Fitting a nanobody to the Pam3 baseplate plug protein gp18

The chemical problem at this site was to cover a sheet of aliphatic and aromatic side chains while accommodating the polar groups around it: exposed backbone, the start of the chain and a helix bearing glutamates. The target was the gp18 domain-containing plug protein of the cyanophage Pam3 baseplate. All structures and outcomes here were computed, with designs judged at their predicted interfaces, and none was measured.

Target sequence: MNVFNVVDYADQQFGTIINGRRVTIRLRYNGTNDRWSFDLSIDDLPVLTGRRIVTGVDLLKPFNFGLGAIFAVAVTPGAVPDRAALPAGTVLLFQASDEEVEAAAA

Starting nanobody: QVQLQESGGGLVQPGGSLRLSCAASGFTFSKYGMYWVRQAPEKGLEWVSTIGGFDGNTYYKDSVKGRFTVSRDNAKNTLYLQMNSLKPEDAAQYYCARINFRSGYLLDSEYRGQGTQVTVSS

Modelled complex:
């Protein structure tokens, strides 16, 4: 599992290792829509661009990258992943391993 | 049934320490990531810390980083939060919660315990 540290910048990038591969995530905030999106690269190869961040869904579907899942989770009911919520941790952005996804399906 | 029970809260002075425990039952504890969250009257519900199920990786809200340590003992089905250098703003009801990433928010799909009160005097 990885919990992503979102800093208070409208455009940011960070990397981590998931299943032995280098994963790069770029977060971009769109002030017009009050929304964050992300781009995903695996081993420096772009595989997703402009994926909107919303709660309650696997943000990698329908694709199978072998990274498990990426979710946004509201800490309080009704919280949305707006400009302030991700840096404040009011909405968490995290990656769940394949094993964690399988356990939750039971 | 999934059950979580927090303990170890109490009254401490600023700069003091407490260790919270969360006893888990009714699920395969080692397979799930766990949260610590807290609720104070003026701040609402606030994420504090997360520990991964399989990898044991730890994550902290910036305001507690370096002062709090989350850990788990999978053999005892127990989650811990070591709180050092406590400040008045740390006073809250502390809950442990099991991660359920499919629901979209913690409270809708997570069992949490009744919580344990941490009070930091003066």
């Amino acid at each position: 599992m990885n919990v992503f540290n979102v800093v208070d910048y409208a455009d940011q990038q960070f990397g981590t290792i998931i299943n032995g591969r280098r994963v790069t995530i770029r977060l971009r905030y769109n002030g017009t829509n009050d929304r964050w999106s992300f781009d995903l690269s695996i081993d420096d190869l772009p595989v997703l661009t402009g994926r909107r961040i919303v709660t309650g869904v696997d943000l990698l579907k329908p694709f199978n990258f072998g990274l498990g899942a990426i979710f946004a989770v509201a800490v309080t009911p009704g919280a949305v992943p707006d400009r302030a919520a991700l840096p404040a941790g009011t909405v968490l952005l995290f990656q769940a391993s394949d094993e964690e996804v399988e356990a939750a399906a039971a | 049934q999934v059950q979580l029970q927090e303990s170890g809260g109490g009254l401490v002075q600023p700069g003091g320490s407490l260790r919270l425990s969360c006893a888990a039952s009714g699920f395969t504890f080692s397979k799930y990531g766990m949260y610590w969250v807290r609720q104070a009257p003026e701040k609402g519900l606030e994420w504090v810390s997360t520990i991964g199920g399989f990898d044991g990786n730890t994550y902290y809200k910036d305001s507690v980083k370096g002062r709090f340590t989350v850990s788990r003992d999978n053999a005892k089905n127990t989650l811990y939060l070591q709180m050092n250098s406590l400040k008045p703003e740390d006073a809250a009801q502390y809950y442990c919660a099991r991660i359920n990433f499919r629901s979209g928010y913690l409270l809708d799909s997570e069992y949490r315990g009744q919580g344990t009160q941490v009070t930091v005097s003066s």

Numbering runs sequentially along each chain, without an antibody scheme, and mutations always refer to the binder. In the starting model, CDR1 lay against the target's helix, CDR2 reached its N-terminus, and CDR3 covered the sheet, pairing with the backbone of target A74.

The design carrying F101N and R102K in CDR3 was predicted to bind less well than the start. Binder F101 had nestled among target F71, F94, A96, E100, V101 and A104, whereas asparagine offered only a hydrogen bond to the E100 backbone. The pairing with target A74 also disappeared. Since binder position 102 made little contact either way, losing the ring was the likelier cause.

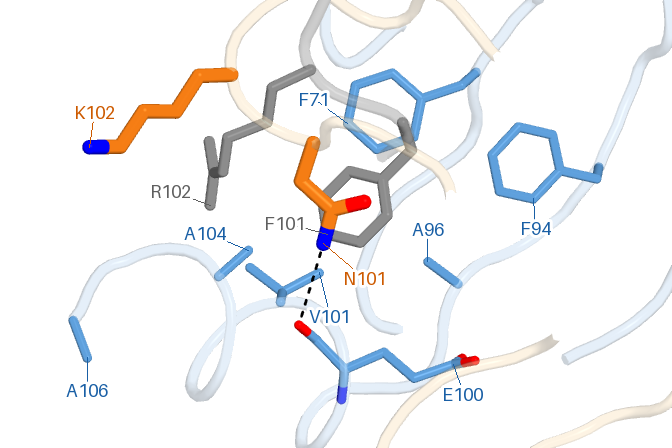
F101N and R102K near target F71, F94, E100 and V101, with old side chains gray, new ones orange and target residues blue. Here and below, any dashes link polar atoms that lie close in one sampled model; only those that persist from model to model count as bonds in the text.

For R102G alone, the prediction was that binding held about steady. Arginine had only grazed target G56 and V101, and glycine still grazed G56, so the long side chain seemed dispensable. The starting design was retained.

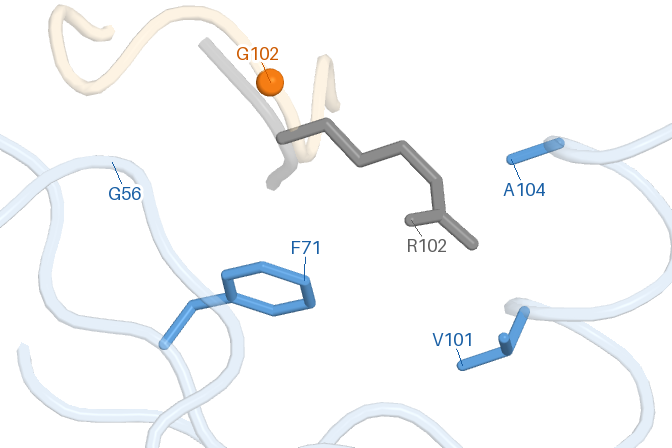
R102G beside target G56, F71, V101 and A104.

With I99N and E110D in CDR3, binding was expected to stay roughly level. Binder I99 had rested on target M1 and F94, which asparagine only brushed, and neither acid at 110 had a lasting partner. The isoleucine's packing apparently contributed little.

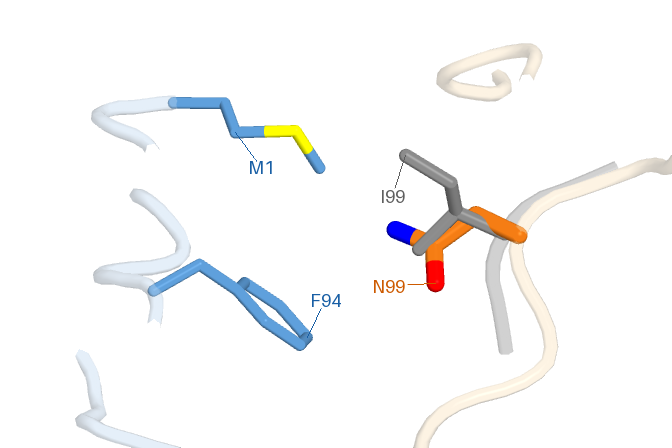
I99N beside target M1 and F94.

A design combining Y32D in CDR1 with Y59I in CDR2 about matched the start in predicted binding. Aspartate gave up the tyrosine's packing and hydrogen bond at target A103. Isoleucine stayed against target N2 and V3 but could not bond to the M1 backbone. Binder N57 took up that role, perhaps compensating.

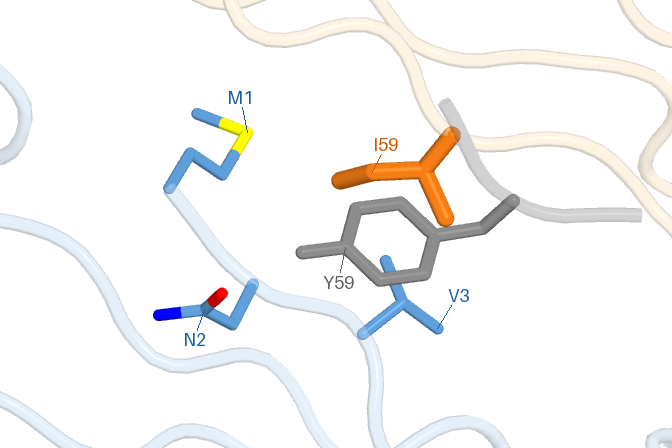
Y59I beside target M1, N2 and V3.

For G33Y in CDR1 with F54R in CDR2, predicted binding deteriorated sharply. Binder G33 had sat just within reach of target M1 and E100, while F54 lay against target E99 and E100. The variant could not be placed reliably, so crowding by the tyrosine and loss of the phenylalanine's packing both remained conjectures.

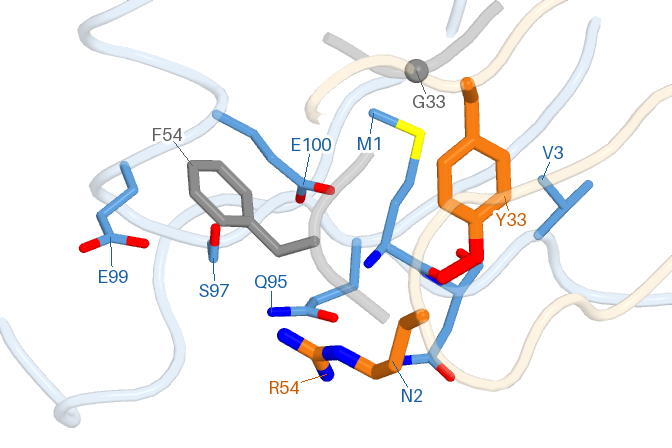
G33Y and F54R with target M1, E99 and E100 among the surrounding residues.

With Y59H, binding was expected to remain near that of the start. Histidine preserved the packing on target N2 and V3 and the hydrogen bond to the M1 backbone. It added one to the V3 backbone, without evident benefit.

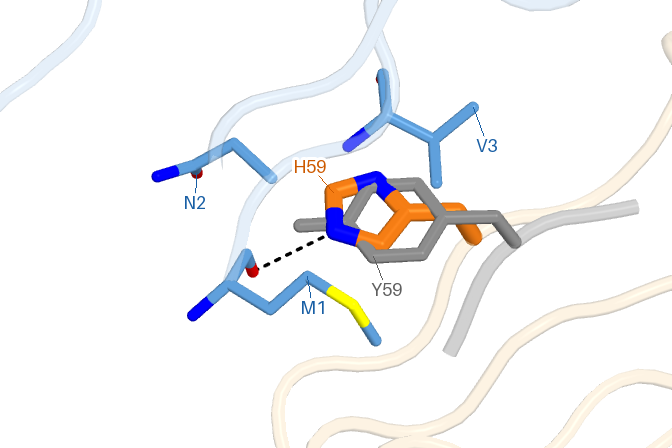
Y59H beside target M1, N2 and V3.

The design carrying G52I in CDR2 fell far below the start in predicted binding. Glycine had lightly touched target M1 and E100, and with isoleucine no trustworthy arrangement of the complex emerged. There was probably no room for a branched side chain, or the loop needed glycine's flexibility.

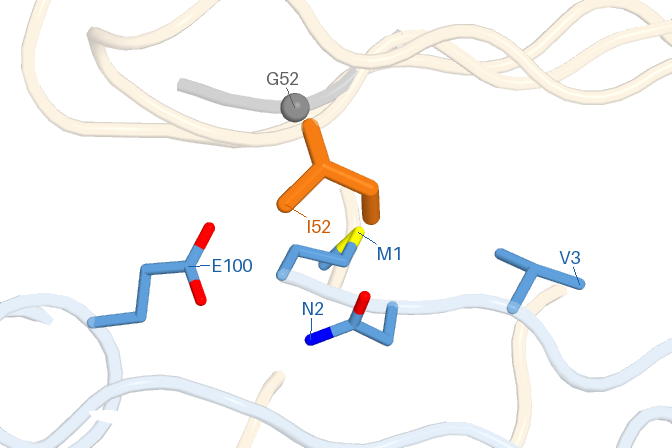
G52I laid onto the earlier design's pose, near target M1, N2, V3 and E100.

For G53S in CDR2 with L106T in CDR3, modelled binding changed little. Serine turned a glancing contact with target E100 into a hydrogen bond. Threonine rested on target A74 but lost the leucine's backbone bond to it and its packing on V73 and V75. A gain and a loss may have cancelled.

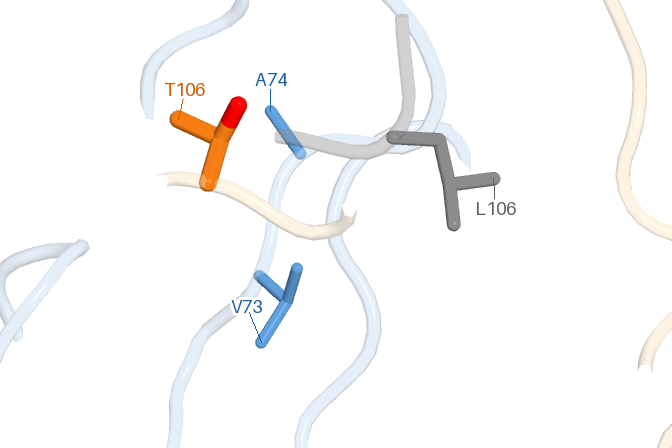
L106T beside target V73 and A74, with the old binder laid onto the new pose.

With Y35M in CDR1 and D55W in CDR2, binding was expected to decrease. Methionine scarcely reached target L92, on which tyrosine had rested. Tryptophan forfeited the aspartate's hydrogen bond to the target M1 backbone and found no stable partner. Either loss could have mattered, and the start remained the best design so far.

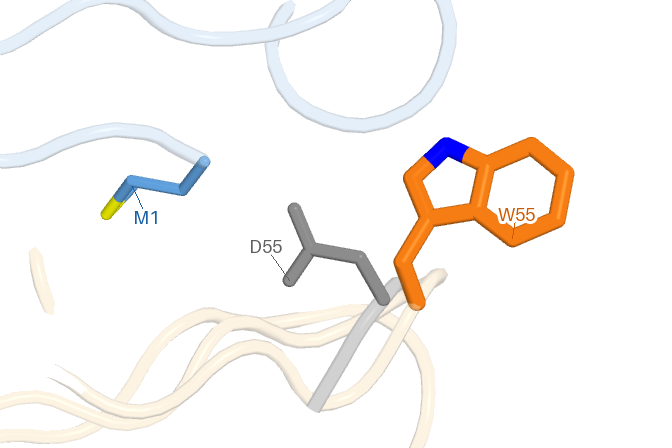
D55W near target M1.

A design with K31N and Y35W, both in CDR1, outperformed the start in predicted binding. Where tyrosine had packed against target L92 alone, the larger indole spanned M1, V3, L92 and F94. Asparagine lost the lysine's contact with target A103, so broader hydrophobic coverage was the more plausible explanation, although it was not isolated. Both mutations were carried forward.

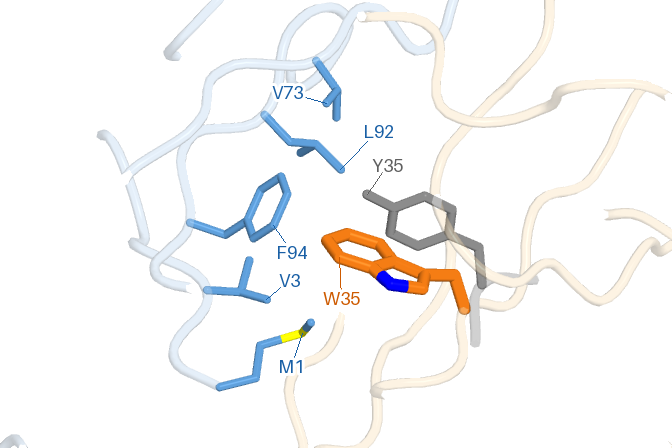
Y35W among target M1, V3, V73, L92 and F94.

For G33L on this new background, predicted binding deteriorated. Leucine packed against target M1, F94 and E100, but the glycine's backbone hydrogen bond to E100 was lost, and binder D55 came close to that same carboxylate. The added packing probably did not repay the lost bond and the charge repulsion.

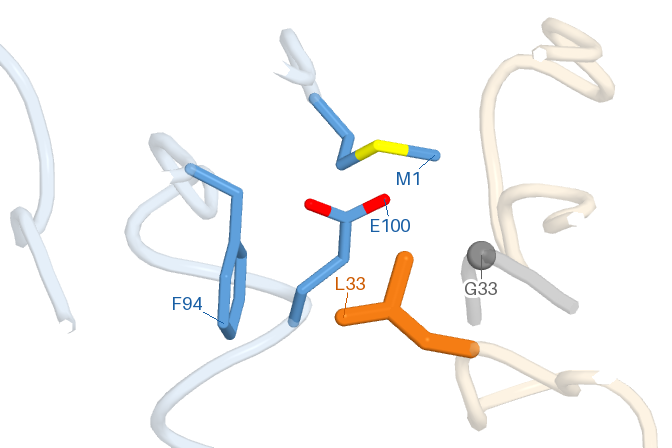
G33L beside target M1, F94 and E100.

With W35M and the CDR2 mutation T50Y, binding was expected to drop steeply. Methionine kept target L92 and F94 but let go of M1 and V3. Tyrosine reached target M1 and F94 as well as V3, the threonine's partner. Similar surface was thus covered, which suggested that the indole's fit mattered or that tyrosine was too bulky here.

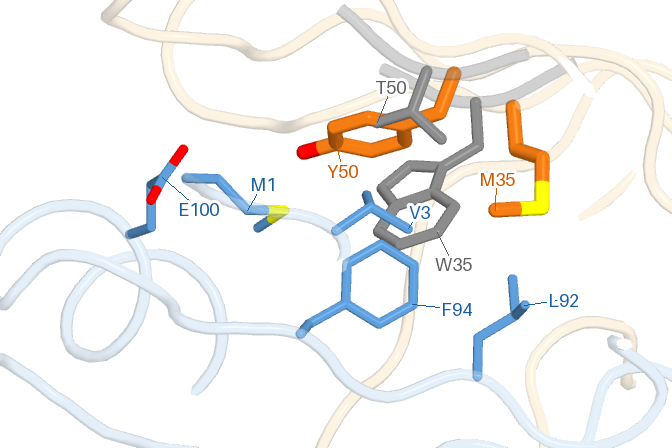
W35M and T50Y among target M1, V3, L92 and F94.

The design carrying L106E underperformed the best design so far in predicted binding. Leucine had lain against target V75 and made a backbone bond with A74, while glutamate held no consistent contact. A carboxylate presumably suited this nonpolar edge poorly.

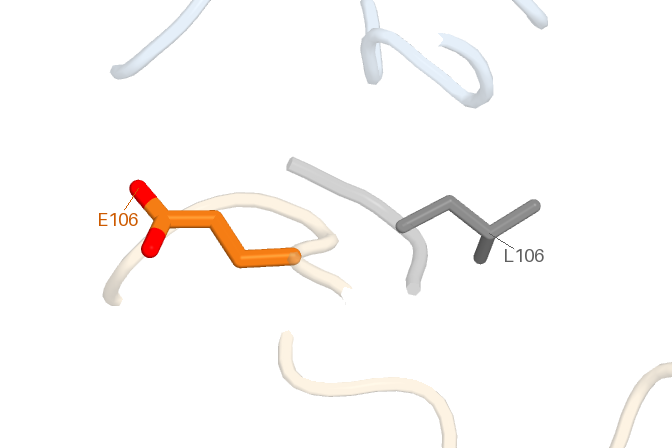
L106E with the old binder laid onto the new pose and no target residue near enough to draw.

For R102G, now alongside N31 and W35, predicted binding improved. Arginine had skimmed target G56, and glycine skimmed G56 and F71. Elsewhere, binder Y32 gained target A104, and binder I99 shifted from target F94 to M1. Glycine may have let CDR3 settle differently, but these contacts did not explain why a previously neutral mutation now helped. It was kept.

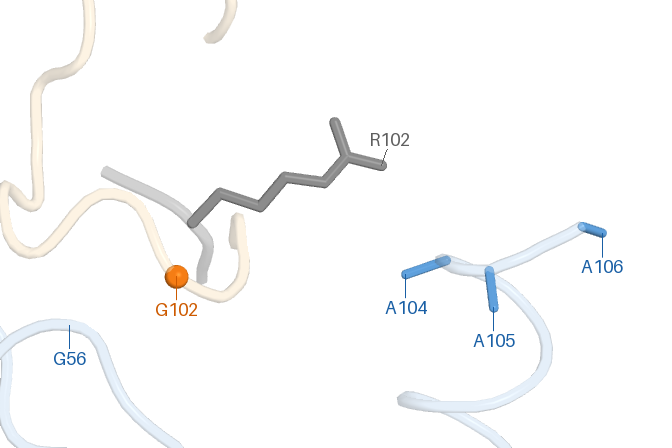
R102G near target G56, A104, A105 and A106.

With W35Y and the CDR3 mutation G104P, binding was expected to decrease greatly. Tryptophan had covered target V73, L92 and F94 in the current model, and tyrosine retained only L92. Proline preserved the backbone bond to target A74 and added packing on T55 and G56. The smaller ring at 35 was a likely cost, though proline might also have strained the loop.

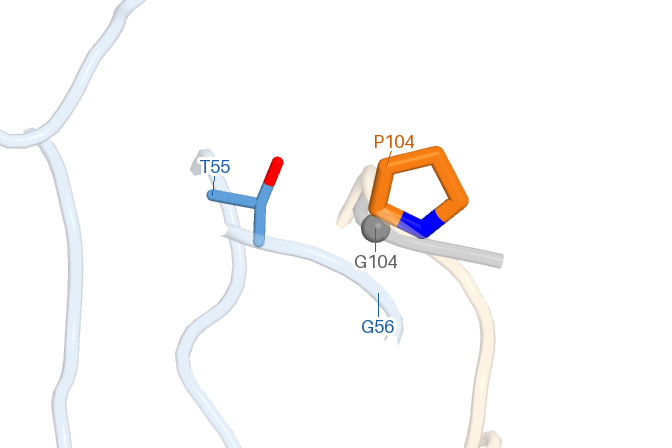
G104P beside target T55 and G56.

A design pairing G52N with Y59F in CDR2 was predicted to bind far less well than the best design so far. Binder G52 had lain near target M1 and E100, and Y59 had hydrogen-bonded to target M1 and N2. No dependable model of the new complex was obtained. Because position 59 had tolerated other residues and G52I alone had been so damaging, suspicion fell mainly on replacing the glycine.

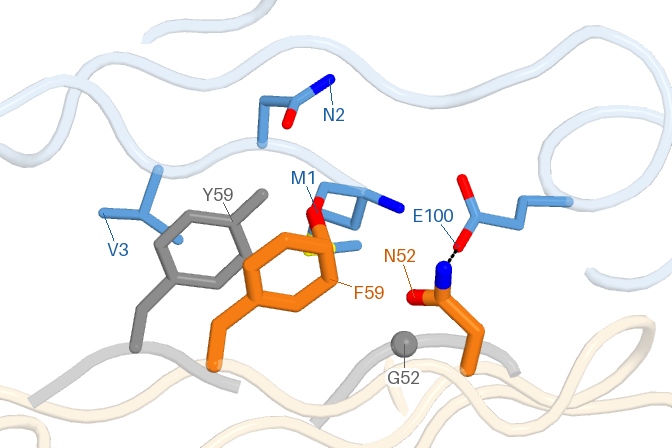
Y59F and G52N with target M1, N2, V3 and E100.

For N31K in CDR1 with I99W in CDR3, the prediction was stronger binding. The restored lysine touched target A103 just as asparagine had. Isoleucine had packed only on target M1, whereas tryptophan lay across F71, V73 and F94. Extra aromatic coverage of the sheet probably outweighed the hydrogen bonds lost between the binder and the target's helix, though the mutations were not tested separately. Both were kept.

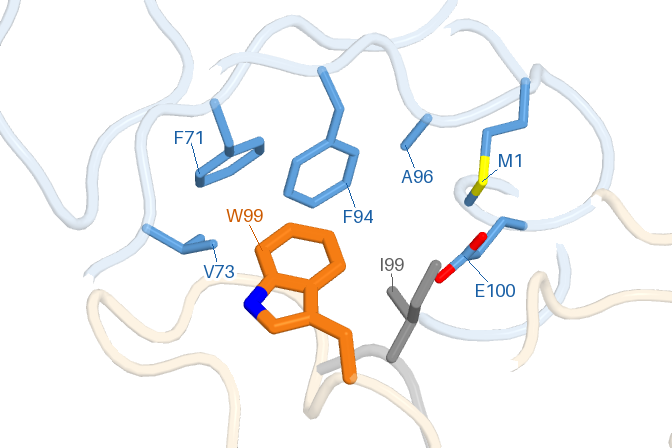
I99W among target M1, F71, V73 and F94.

That design was the best overall, differing from the start by Y35W, I99W and R102G. It was predicted to bind far better than the start, with a confidently modelled interface.

Final nanobody: QVQLQESGGGLVQPGGSLRLSCAASGFTFSKYGMWWVRQAPEKGLEWVSTIGGFDGNTYYKDSVKGRFTVSRDNAKNTLYLQMNSLKPEDAAQYYCARWNFGSGYLLDSEYRGQGTQVTVSS

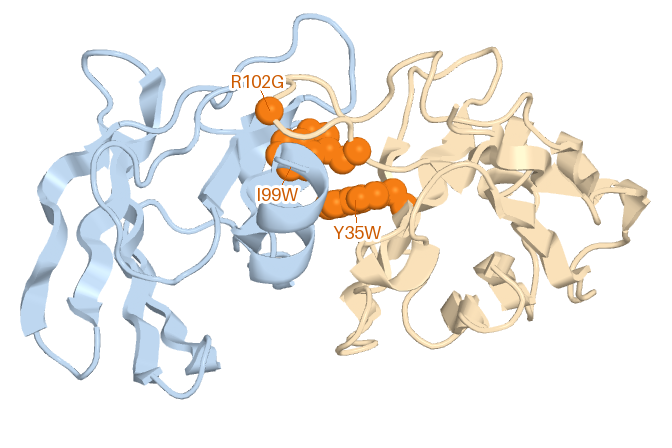
The whole final complex, with the target pale blue, the binder pale orange and side chains that differ from the start as orange spheres.

The predictions favored large aromatic side chains over the target's hydrophobic face: binder W35 on target M1, V3, L92 and F94, binder W99 on target F71, V73 and F94, and binder F101 between sheet and helix. Around this core, binder G104 and L106 paired with the backbone of target A74, binder D55 and Y59 bonded to the backbone of target M1, and framework L45 and W47 added nonpolar packing. Position 59 also accepted histidine or isoleucine, and glycine was preferred at 102 in the background containing W35.

They disfavored replacing binder G33 or G52 with larger residues, shrinking W35, exchanging the ring at 101 for a small polar group, and putting an acid at 106, although some of that evidence came from paired mutations. Added bulk was favored where it lay across the sheet, while the glycines beside target M1 and E100 were best left alone.